Designing a helical binder for a copper(I)-binding protein

This site poses a problem of mixed chemistry. The target, a copper(I)-binding protein from Gammaproteobacteria, presents flexible, greasy methionines among histidines that can both stack and hydrogen-bond, with proline-rich loops and basic side chains nearby. A 70-residue minibinder must meet all of these from its helices.

Target sequence: MKYCSSLLGLALGLSSLSAFANVDLHDAYARAMPPSAPNSAAFMTLENTTSNNISLISATSPAAGKVELHSHVMHDGLMKMRQVKEIEVPANGKVVLEPGGLHVMFFDLASPMKEGNEVLLSLTFSDGSKINQNIPVKKIMMGKMHKHKSKDHH

Starting binder: DDDEEDEYFYKILEYILEQLLDILEELFDEVSQIAKYYEDKDPEIAKILKMIQYILMDLIFQIESILINQ

Every structure and binding effect here is inferred by computation, and none is observed experimentally. Each design is made from, and compared with, the best so far, called the incumbent. Replacements are always in the binder, and the target's residues are marked as such.

Q: Does a design with L21P and N69V outperform the starting binder?

A: No, it is predicted to underperform badly, with no reliable docked position. L21 only grazes target R31 and M142, and N69 has no lasting partner, so lost contacts explain little. Proline within helix 1 may disrupt its backbone hydrogen bonding.

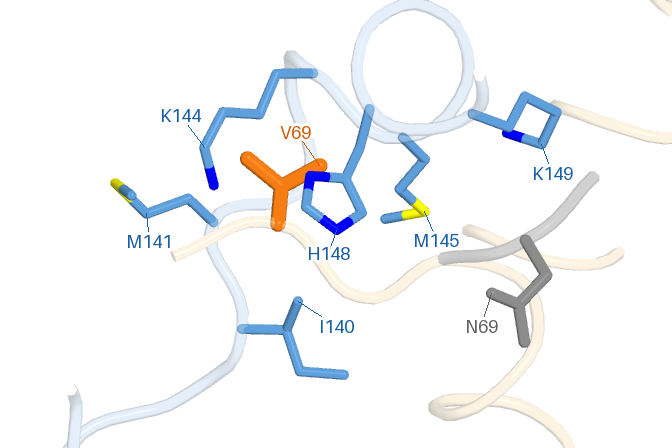
N69V, laid onto the earlier pose near target I140, M141 and M145, with the old side chain gray, the new one orange and target residues blue. Dashes in these pictures mark polar contacts in a single prediction; some don't hold up in repeat predictions, and the text doesn't count them.

Q: Is there any binding penalty from D29W, Q33T, Y54H and M57W?

A: Yes, a large predicted penalty, and the placement becomes uncertain. In the incumbent, D29 hydrogen-bonds to target S36, which Q33 also touches. On helix 2, Y54 hydrogen-bonds to target H70, and both it and M57 lie against target M81. Disturbing both helices together leaves no single culprit.

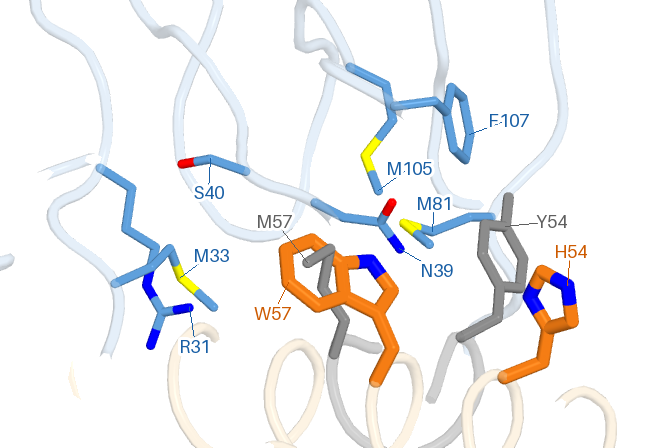
M57W and Y54H beside target N39, M81, M105 and F107.

Q: What is the call on Y10H, Q53S, E64K and L67M: keep, cut or indifferent?

A: Cut; predicted binding worsens sharply, with no dependable pose. Y10 hydrogen-bonds to target H146, while Q53 and L67 make only glancing contact. E64 forms a salt bridge with target R31, so lysine there would set like charges together, a plausible cause.

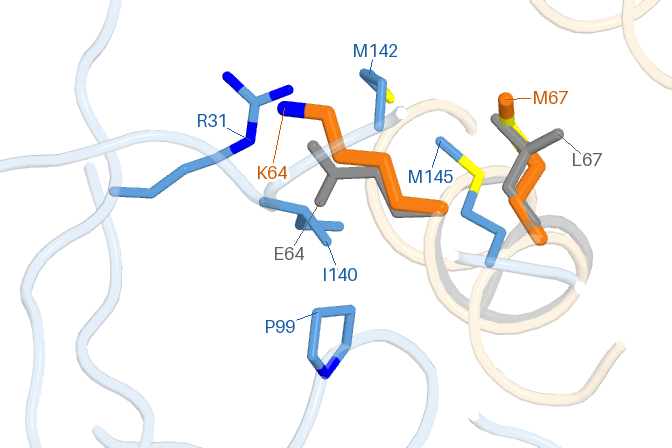
E64K and L67M, laid onto the earlier pose near target R31, P99 and M145.

Q: Do Y10N, Y54L and M57Q cost anything in binding?

A: Yes, the prediction is a plain loss. N10 gives up target H146. L54 loses the hydrogen bond to target H70 and the packing on target F107, and Q57 only brushes target M105, where methionine sat firmly. A smaller and a more polar side chain probably cover this greasy patch poorly.

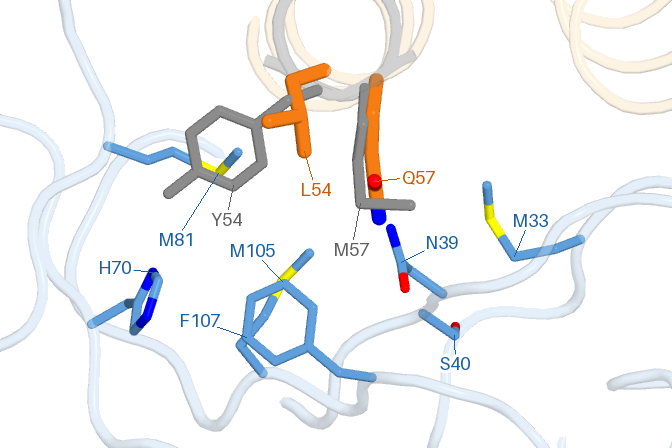
M57Q and Y54L facing target H70, M81, M105 and F107.

Q: True or false: D58S, S65G and I68M change binding very little.

A: False; modelled binding improves, and all three carry forward. On helix 2, S58 keeps the aspartate's contacts with target H72 and M81, and M68 keeps target P99 and I140. G65 loses a hydrogen bond to the backbone of target P99, while binder Q62 newly reaches target H72. Smaller side chains may let the helix settle, but the contacts do not clearly explain the gain.

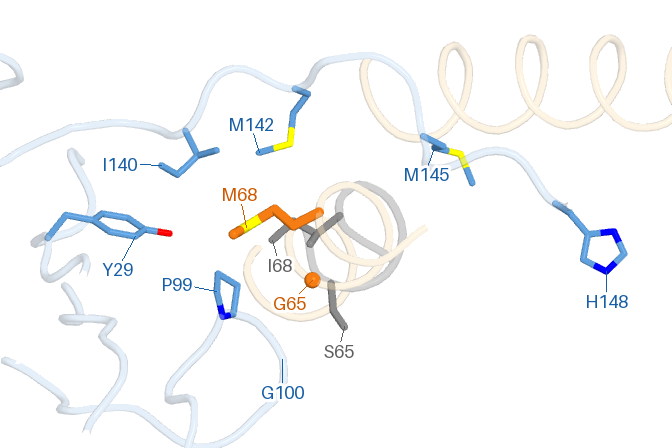
I68M and S65G near target P99, G100 and I140.

Q: Suppose E25D and Y54W are present. Is this a poorer binder?

A: No, it is predicted to be a better one, and becomes the incumbent. D25 preserves the salt bridges from helix 1 to target R31 and K139. Y54 has come to engage only target M81, by packing and a bond to its backbone, whereas W54 spreads over target H70, M81, M105 and F107. The broader ring likely contributes, though it is not tested alone.

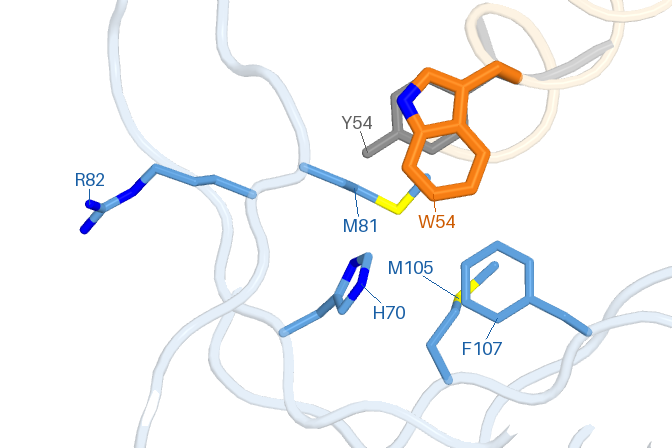
Y54W against target H70, M81, M105 and F107.

Q: Does a design with Q62M, E64R and M68K outperform the incumbent?

A: No, it falls far behind in the prediction and has no trustworthy pose. Methionine cannot reproduce Q62's hydrogen bond to the backbone of target M79, and lysine brings charge to where M68 rests on target P99. As with E64K, a positive residue replaces the partner of target R31, which again suggests repulsion.

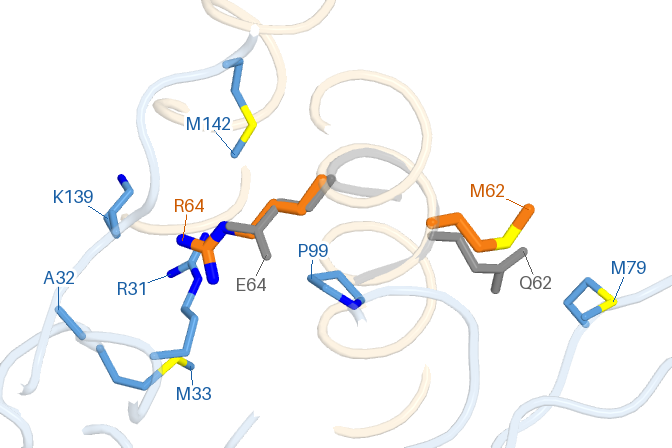
Q62M and E64R, laid onto the earlier pose near target R31, M79 and P99.

Q: Do D29I, Q53W and F61S carry any binding penalty?

A: Yes, a heavy computed one, leaving the docking unresolved. F61 nestles among target A41, F43, H72 and M81, and serine would probably leave a hollow there. Isoleucine cannot make D29's side-chain hydrogen bonds to target S36, and tryptophan adds bulk beside target P38. Any of these could contribute.

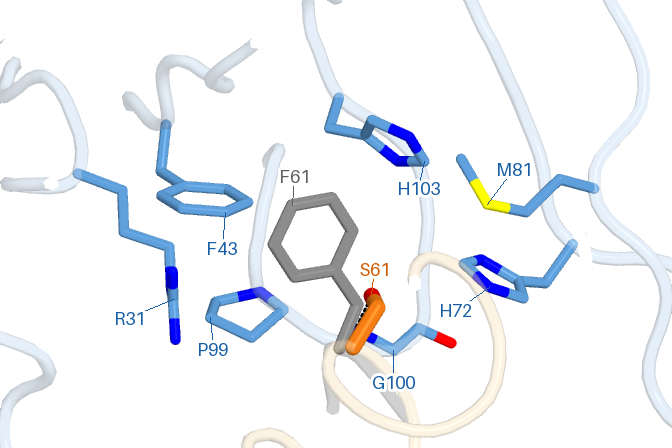
F61S among target F43, H72, M81 and H103.

Q: Keep, cut or indifferent for M57F and F61L?

A: Indifferent; predicted binding is flat, and the incumbent stays. F57 retains target M81 and M105, leaves target N39 and adds target M33, S40 and A41. L61 gives up target A41 and M81 but holds target F43 and H72 and reaches target H103. Moving the ring one turn along helix 2 seems an even trade.

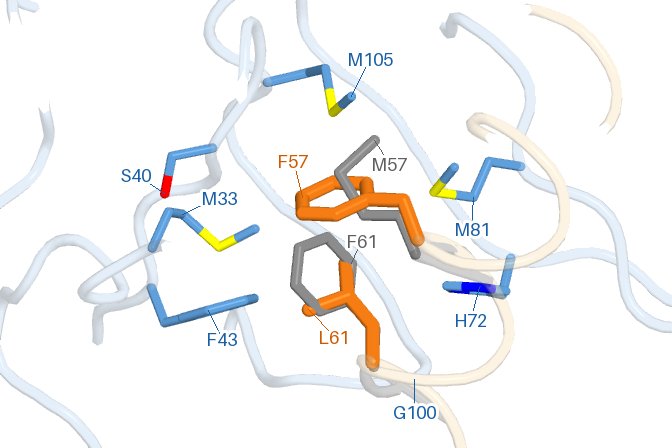
F61L and M57F beside target M33, F43, H72 and M105.

Q: Does combining F28Y, A35V, M57F and F61L cost any binding?

A: No, it gains in the prediction, and all four are adopted. F57 and L61 sit much as in the previous design, where they bring no benefit, so the difference points to F28Y, A35V or their interplay with that pair. Y28 lies on target M33, A37 and P38 just as phenylalanine does, and position 35 stays off the interface, so the contacts leave the gain unexplained.

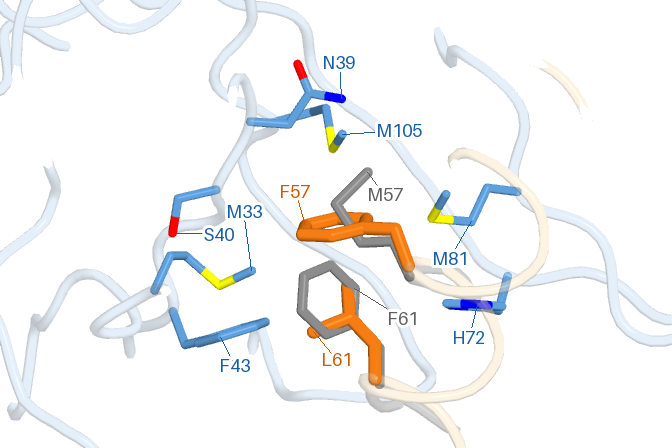
F61L and M57F with target M33, N39, F43 and M81.

Q: True or false: Q53R and I55E make little difference to binding.

A: True, as modelled, so neither is retained. Arginine leans on target P38 as glutamine does, presumably through its hydrocarbon stem, and position 55 has no steady partner either way. Elsewhere, binder E14 picks up target H146 while D25 loses target K139.

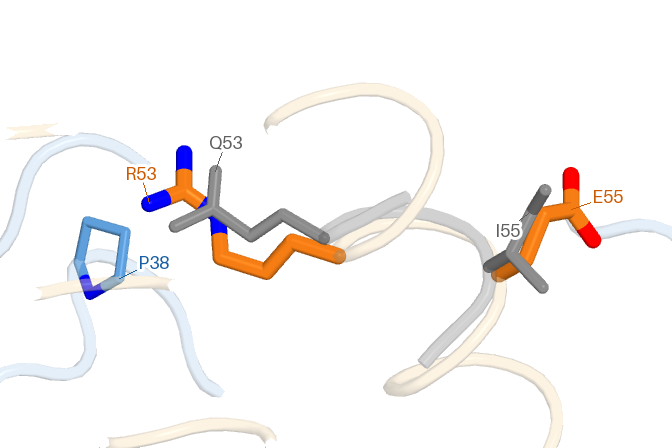
Q53R and I55E, shown with target P38.

Q: If Q19M and Q33K are introduced, does the binder become poorer?

A: No, it is expected to be about as good, and the incumbent stands. Both lie on helix 1, where position 19 makes no lasting contact and position 33 only skims target S36. Such peripheral side chains apparently have little to gain or lose.

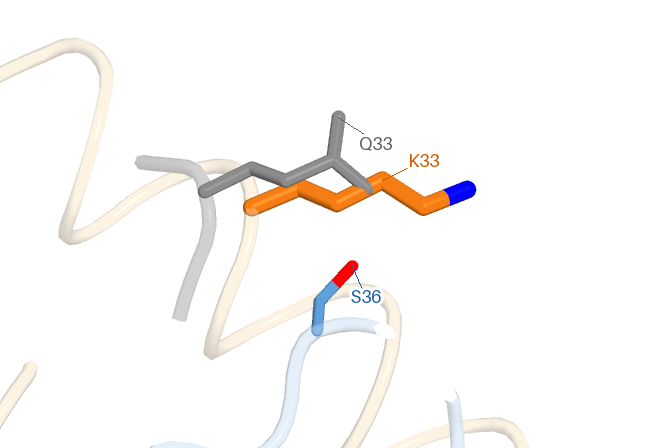
Q33K near target S36.

Q: Does a design with D3P and F57Y bind better than the incumbent?

A: No, it is predicted to underperform. Y57 keeps the phenylalanine's packing and adds a hydrogen bond to the backbone of target S40, but binder S58 loses its backbone bond to target H72. The hydroxyl may nudge helix 2 out of place, although proline at position 3, away from the target, could also be responsible.

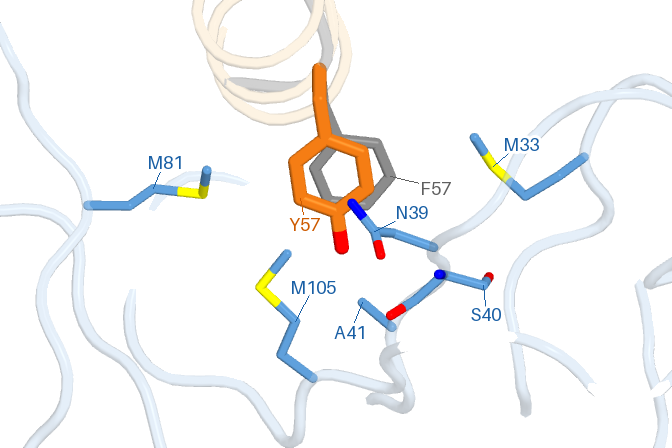
F57Y among target M33, S40, M81 and M105.

Q: Is there a binding penalty from D6S, E18N and Q53R?

A: None is predicted, and no bonus either, so nothing carries forward. Position 6 is off the interface, and R53 again rests on target P38. N18 still touches target M142 but drops the glutamate's hydrogen bond to the backbone of target G143, which therefore looks dispensable.

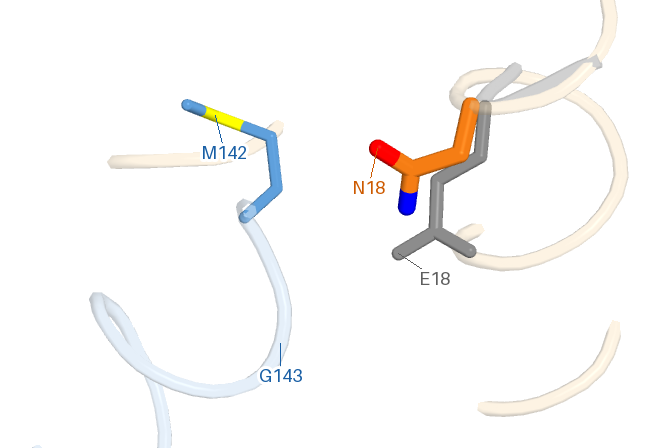
E18N beside target M142 and G143.

Q: Should Y28Q, S58Y and N69H be kept, cut or treated with indifference?

A: Cut; computed binding is much worse. Q28 only grazes the target loop from M33 to P38, on which tyrosine rests. Y58 exchanges the serine's hydrogen bonds to target H72 for one to the backbone of target M79. Binder W54 and F57 also lose packing, suggesting that the added bulk displaces helix 2. A new bond from H69 to target E98 does not compensate.

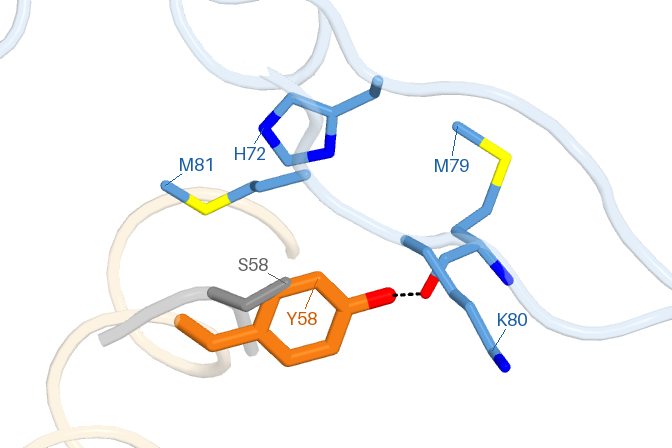
S58Y near target H72, M79 and M81.

Q: Do Y10Q, D22F, D29Y and L67F cost any binding?

A: Yes, a great deal is predicted to be lost. Y10 has no steady contact by now, but F22 forfeits a salt bridge to target K139. Y29 lies on target P34 and P35 without the aspartate's hydrogen bonds to target S36, and binder S32 slips off that serine too. F67 gains target M142 and M145, yet the extra hydrophobic contact seems unable to offset the polar losses.

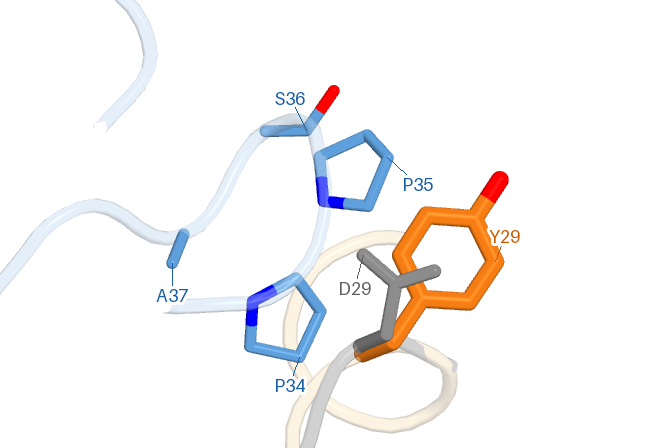
D29Y against target P34, P35 and S36.

Q: True or false: D6T, E18S, S32H and I60M leave binding nearly unchanged.

A: False; modelled binding deteriorates. T6 remains without a partner, S18 loses the bond to target G143, and M60 merely brushes target R31 and M33. H32 extends from target S36 to P38, while binder D29 loses its bond to the backbone of target S36 and D25 loses target K139. Since similar changes at 6 and 18 are tolerated, crowding of the loop by histidine is a reasonable suspicion.

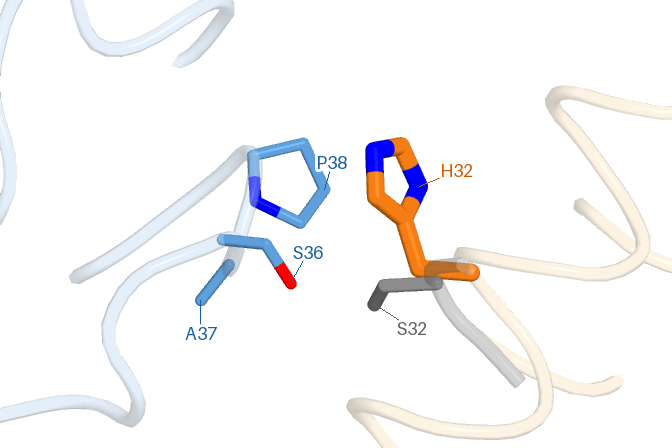
S32H beside target S36, A37 and P38.

Q: Suppose D3Q, Y10S and D22W are present. Does binding suffer?

A: No, it is predicted to be about as good, and the incumbent remains. Positions 3 and 10 have no stable partners before or after. W22 abandons the salt bridge to target K139 at no evident cost, which shifts suspicion for the earlier design containing D22F toward D29Y or L67F.

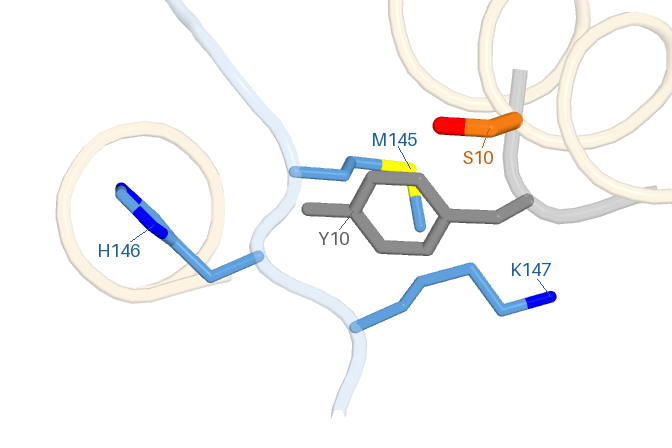
Y10S near target M145, H146 and K147.

Q: Does a design with Y10L and E18M outperform the incumbent?

A: No, they are predicted to perform alike. L10, like the tyrosine, has no steady partner, and M18 lets go of both target M142 and G143. This stretch of helix 1 appears to contribute little.

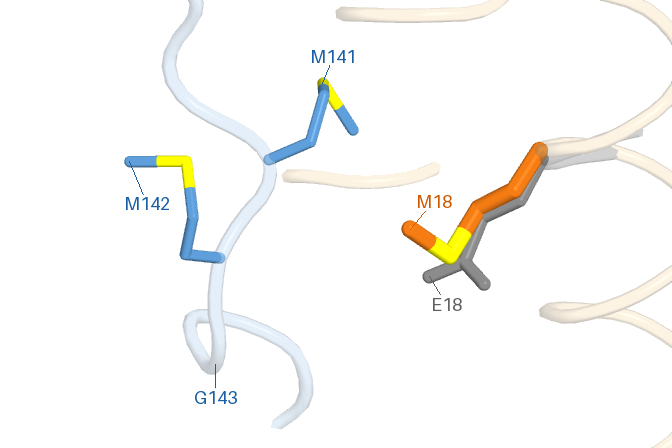
E18M near target M141, M142 and G143.

The best design overall is therefore that incumbent, carrying E25D, F28Y, A35V, Y54W, M57F, D58S, F61L, S65G and I68M. It is predicted to bind far better than the start, with a confidently modelled interface.

Final binder: DDDEEDEYFYKILEYILEQLLDILDELYDEVSQIVKYYEDKDPEIAKILKMIQWILFSLILQIEGILMNQ

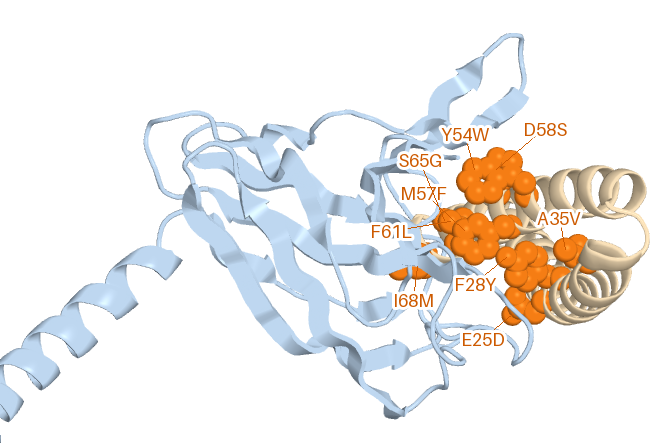
The final complex, with the target pale blue, the binder pale orange and side chains that differ from the start as orange spheres.

On helix 2, the predictions favor broad hydrophobic cover of the target's methionines and histidines: tryptophan at binder position 54, phenylalanine or methionine at 57, and leucine or phenylalanine at 61. They favor a small hydrogen-bonding residue at 58 for target H72, glutamine at 62 beside target M79, and glycine at 65 with methionine at 68 near target P99. Acids at 25 and 64 complement target R31. On helix 1, the target loop from M33 to P38 is best met by an aromatic ring at 28, aspartate at 29 and a small residue at 32. Positions 10, 18, 19, 22 and 33 look permissive.

With the caution that most replacements are tested in groups, the predictions argue against positive charge at 64, more polar side chains at 28, 57 or 61, bulk at 32 or 58, hydrophobic residues at 29, and proline within helix 1.